User: The target is a bacterial endonuclease: MNWQVYIILCSDNSLYTGISTDPERRMAQHLAGTGAKYFRGRTPLRLVYLESGHDRGSAGRREAQIKRLPLTAKRQLIAAAKFPAPQF

My starting antibody Fv, with heavy (HC) and light (LC) chains each numbered sequentially, is: VH: QVQLVQSGAEVKKPGASVKVSCKGSGYTSTDVFIHWVRQAPGQRLEWIGEIVVNPLFTRYNQKFKGRVTLTVDISASTAYMELSSLRSEDTAVYYCARHGIILEEEYIWGQGTLVTVSS VL: DVVMTQSPLSLPVTPGEPASISCRSSQSLLDSEGDTQLNWYLQKPGQSPQLLIYGVSDRASGVPDRFSGSGSGTDFTLKISRVEAEDVGVYYCMQMDGGSVTFGQGTKVEIK

All structures and effects on binding here are computed, not measured.

Assume HC Pro55Tyr/LC Met96His is introduced. Is binding predicted to drop?

Advisor: Yes, it is predicted to drop sharply. HC Pro55 in CDR-H2 rests against target Leu45; tyrosine keeps that contact and hydrogen-bonds to target Arg46. In CDR-L3, LC His96 turns a glancing contact with target Asp12 into a bond to its backbone. However, HC Asn54 loses its backbone bond to Arg46, and packing against target Leu9 and Ala79 disappears, which may outweigh the gains.

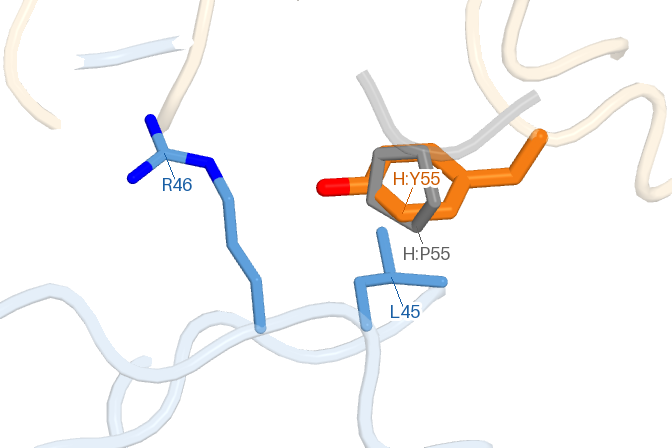
HC Pro55Tyr beside target Leu45 and Arg46, with the old side chain gray, the new orange and target residues blue. In every panel, a dashed line is a polar contact in that particular model; the description keeps to bonds found in a majority of the models.

User: Tag LC Glu33Asn/Gly98His as better, worse or a tie.

Advisor: Worse, by prediction. LC Glu33 in CDR-L1 forms a salt bridge with target Lys67, hydrogen-bonds to Thr17 and Lys74, and lies against Tyr16 and Tyr38. Neutral asparagine bonds to target Leu15 and Tyr38 but cannot replace the charge pair. LC His98 only grazes target Arg42, giving up glycine's backbone bond to Asp12.

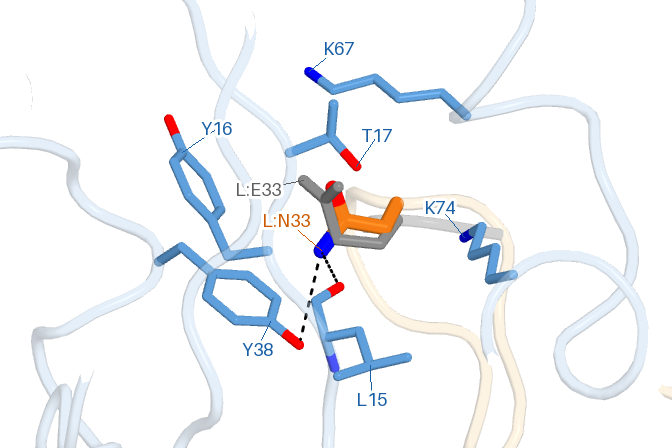
LC Glu33Asn among target Leu15, Tyr38 and Lys67.

User: Does binding survive HC His99Leu/LC Glu33Asp intact?

Advisor: No, predicted binding weakens greatly, and no reliable pose emerges. HC His99 in CDR-H3 normally meets target Asn13. Leucine removes its polarity, while aspartate at LC 33 keeps the charge but may be too short for target Lys67.

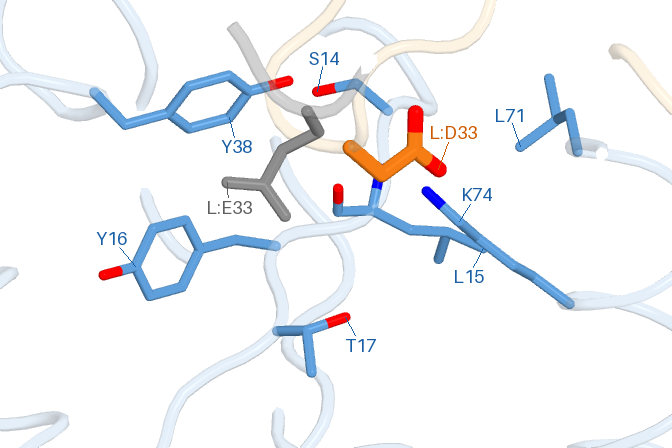
LC Glu33Asp overlaid on the reference pose, near target Tyr16, Thr17 and Lys74.

User: Is HC Leu56Ile/LC Asp31Asn an upgrade or a downgrade?

Advisor: A predicted upgrade, and it becomes the reference. HC 56 in CDR-H2 has no persistent target contact either way. In CDR-L1, LC Asn31 packs and hydrogen-bonds with target Tyr38 as aspartate does, so that contact appears not to need a charge. These contacts do not explain the gain.

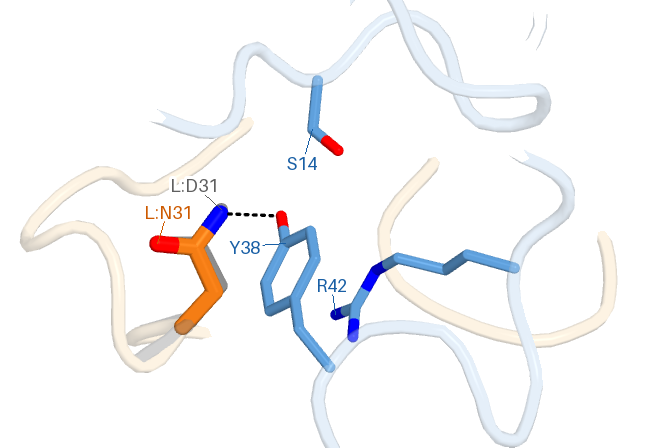
LC Asp31Asn with target Ser14, Tyr38 and Arg42.

User: Is HC Ile101Ala/Glu104Gly an upgrade over the reference?

Advisor: Yes, it is modelled as an upgrade, and both CDR-H3 mutations carry forward. Alanine gives up isoleucine's packing against target Leu9, keeps the backbone bond to Arg75 and adds one to Asn13. Glycine drops glutamate's contact with Arg75. Meanwhile, HC Pro55, His99 and Ile102 gain contacts with target Arg46, Asn13 and Val48, respectively. Smaller residues may let the loop settle better.

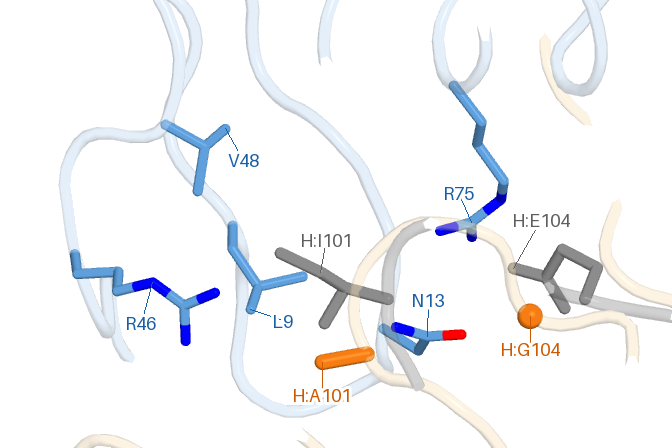
HC Ile101Ala/Glu104Gly near target Leu9, Asn13 and Arg75.

User: Can I order LC Glu33Tyr/Met96Asn without worrying about losing binding?

Advisor: No, binding is expected to fall steeply, with no dependable pose. Tyrosine removes the charge facing target Lys67, a plausible cause. LC Met96 only brushes target Asp12 and Asn13, but its replacement could also matter.

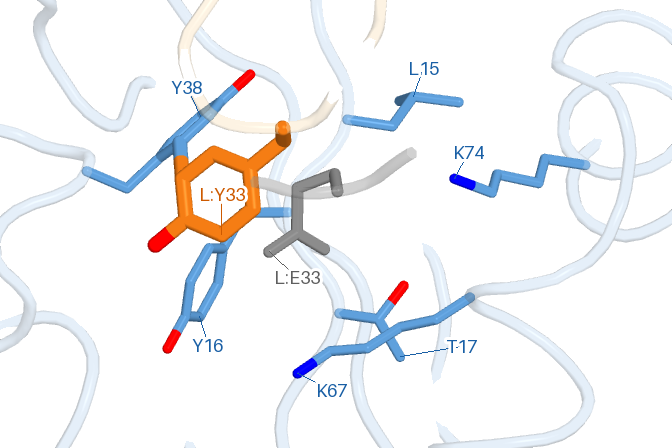
LC Glu33Tyr with target Tyr16, Tyr38 and Lys67.

User: Suppose HC Phe57Leu/LC Asp97Val goes in. Does predicted binding drop?

Advisor: Yes, a large drop is predicted. HC Phe57 in CDR-H2 spans target Ser11, Thr43 and Leu45, whereas leucine reaches only Thr43. Valine at LC 97 removes a like charge near target Asp12, but also the salt bridge to Arg42. Neighboring LC Gly98 loses its bond to Asp12 too.

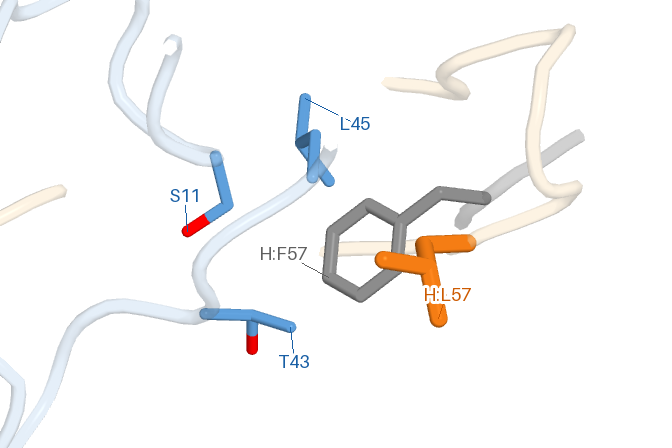
HC Phe57Leu beside target Ser11, Thr43 and Leu45.

User: Better, worse or tie for HC Ile102Asp/LC Ser32Val?

Advisor: Much worse in the prediction, which cannot place the antibody reliably. HC Ile102 in CDR-H3 sits against target Val48 and Ile78, a hydrophobic patch likely to disfavor a carboxylate. LC Ser32 only skims target Tyr38, though its share is not isolated.

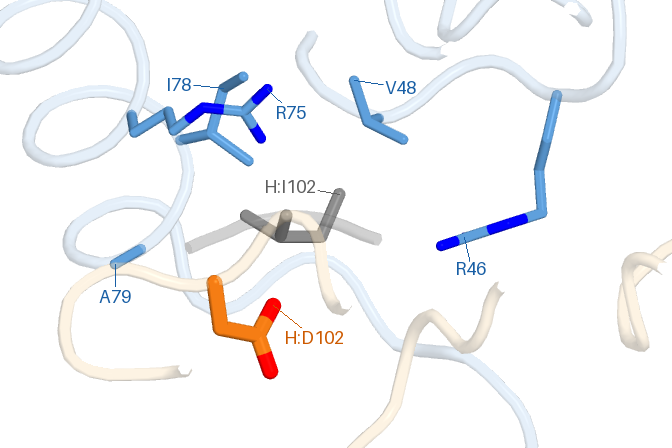
HC Ile102Asp near target Val48, Arg75 and Ile78.

User: Does binding come through LC Glu33Trp/Gly99Asn intact?

Advisor: No, computed binding weakens substantially. Tryptophan still lies against target Tyr16, Tyr38 and Lys67 but loses glutamate's salt bridge and hydrogen bonds, and LC Asn31 loses its bond to Tyr38. LC 99 grazes target Gly41 either way. Despite new contacts elsewhere, packing seems a poor substitute for this polar network.

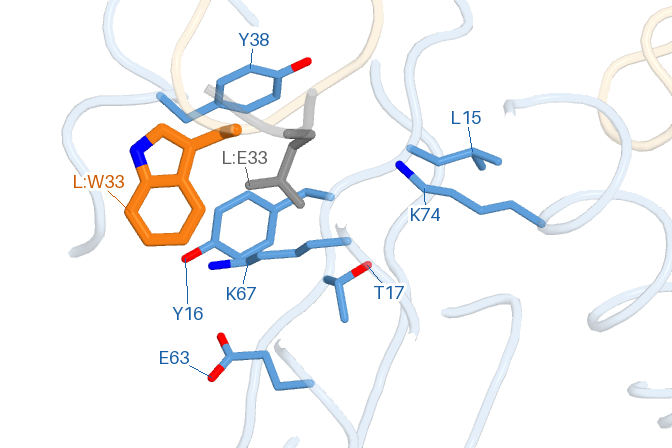
LC Glu33Trp among target Tyr16, Tyr38 and Lys67.

User: Upgrade or downgrade for HC Arg59Gln/Glu105Ser?

Advisor: A large predicted downgrade, without a trustworthy pose. HC Arg59 in CDR-H2 bonds to the backbone of target Ser11 and lies against Asp12. Shorter, neutral glutamine may suit that acidic loop less well. HC Glu105 has no steady target contact, so any effect there is probably indirect.

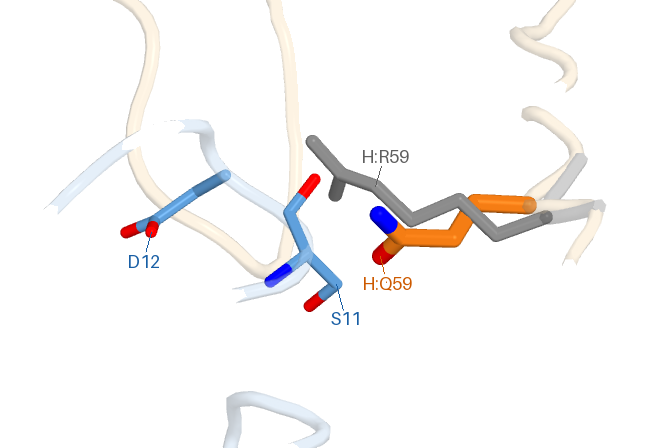
HC Arg59Gln overlaid on the reference pose, beside target Ser11 and Asp12.

User: Does HC Phe33Met/LC Gln37His improve on the reference?

Advisor: No, this variant is predicted to be far worse, and its pose is uncertain. HC Phe33 in CDR-H1 covers target Leu9, Asn13 and Leu45, while LC Gln37 bonds to target Asp12's backbone. Flexible methionine may not replace the flat ring, and histidine may misalign the bond.

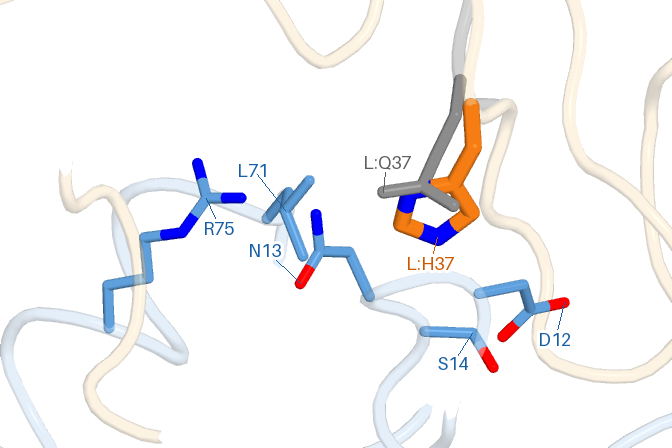
LC Gln37His near target Asp12, Asn13 and Ser14.

User: Can I order HC Arg59His/His99Ser and expect to keep binding?

Advisor: No, a major loss is expected, and no pose is convincing. Both side chains shorten, possibly withdrawing HC 59 from target Ser11 and Asp12, and HC 99 from target Asn13.

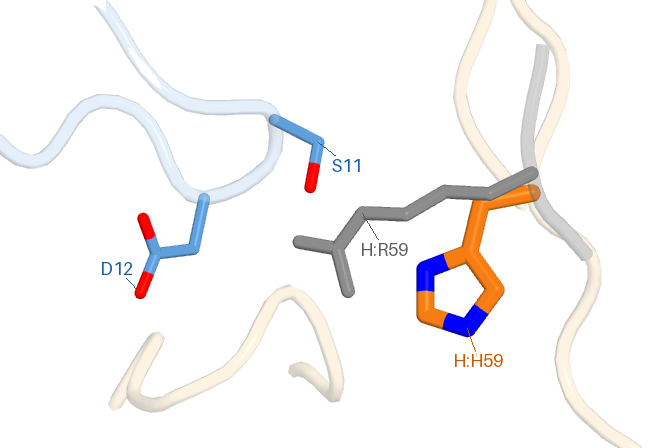
HC Arg59His beside target Ser11 and Asp12.

User: With HC Phe57Ile/LC Gly98Phe, is binding predicted to fall?

Advisor: Yes, it is predicted to fall heavily, leaving the new contacts unclear. Isoleucine may cover less of target Ser11, Thr43 and Leu45 than the ring does. Bulk at LC 98 could also disturb the backbone bond to target Asp12.

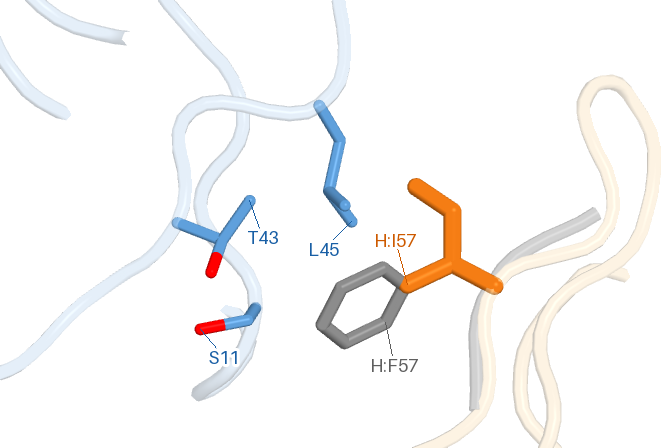
HC Phe57Ile overlaid on the reference pose, with target Ser11, Thr43 and Leu45.

User: How would you tag HC Val52Thr/Val53Thr: better, worse or tie?

Advisor: Better, by prediction, so this variant becomes the reference. Threonine keeps valine's branched shape in CDR-H2 while adding polarity. HC 52 eases away from target Leu45, and HC 53 has no stable contact before or after. LC Asp35 gains packing against target Lys74, while HC Pro55 loses target Arg46. These shifts do not clearly explain the improvement.

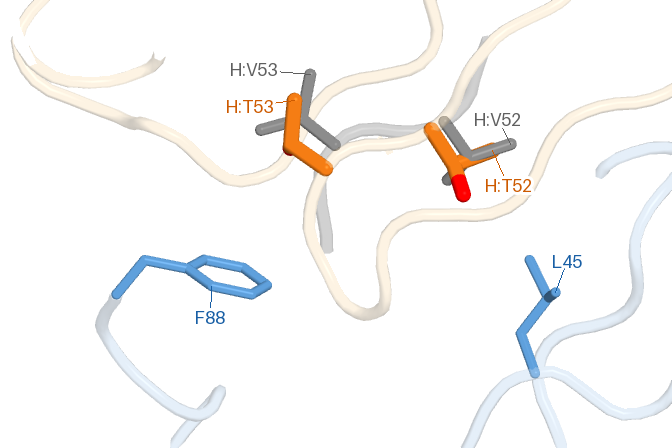
HC Val52Thr/Val53Thr with target Leu45 and Phe88.

User: Does binding survive HC Glu50Tyr/LC Ser32Tyr?

Advisor: No, predicted binding is much weaker. Both positions go from faint to direct contact: HC Tyr50 bonds to target Ser11's backbone, and LC Tyr32 leans on target Tyr38. But HC Arg59 loses its own bond to Ser11, and HC Phe33 loses target Leu9 and Leu45, suggesting that added bulk displaces established contacts.

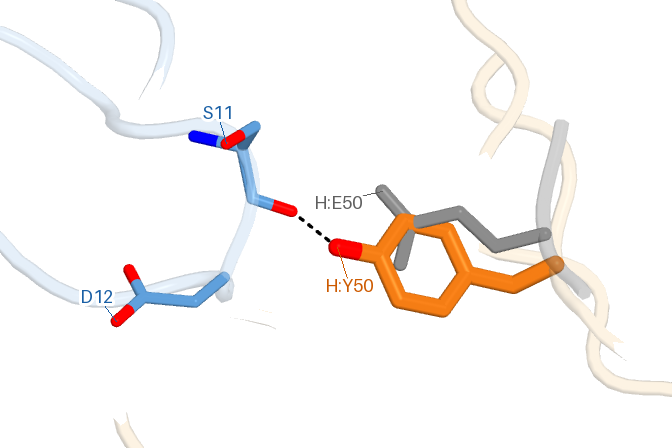
HC Glu50Tyr beside target Ser11 and Asp12.

User: Which design is best overall, and what does this target want?

Advisor: The best carries HC Val52Thr/Val53Thr/Leu56Ile/Ile101Ala/Glu104Gly and LC Asp31Asn. It is predicted to bind far better than the start, with a confidently modelled interface: VH: QVQLVQSGAEVKKPGASVKVSCKGSGYTSTDVFIHWVRQAPGQRLEWIGEITTNPIFTRYNQKFKGRVTLTVDISASTAYMELSSLRSEDTAVYYCARHGAILGEEYIWGQGTLVTVSS VL: DVVMTQSPLSLPVTPGEPASISCRSSQSLLNSEGDTQLNWYLQKPGQSPQLLIYGVSDRASGVPDRFSGSGSGTDFTLKISRVEAEDVGVYYCMQMDGGSVTFGQGTKVEIK

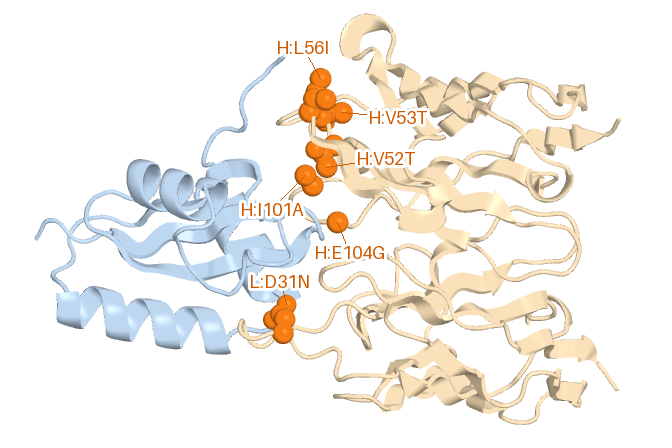
The final complex, with the target pale blue, the antibody pale orange and mutated side chains as orange spheres.

The mutations come in pairs, so individual preferences are inferred. On the HC, the predictions favor aromatic rings at 33 and 57 around target Leu45, and a hydrophobic residue at 102 against target Val48 and Ile78. Along the target's Ser11 to Asn13 stretch, they favor keeping HC Arg59 and His99, with LC Gln37 and Gly98.

They also favor acids facing the target's basic residues, especially LC Glu33 opposite Lys67. The best design also pairs LC Asp35, LC Asp97 and HC Asp31 with target Lys74, Arg42 and Arg46, respectively.

Predicted gains come with small residues at HC 101 and 104 and similarly sized replacements around the main contacts. The predictions argue against shortening those anchoring side chains, putting charge on the hydrophobic patch, or adding bulky rings that make new contacts at the expense of existing ones.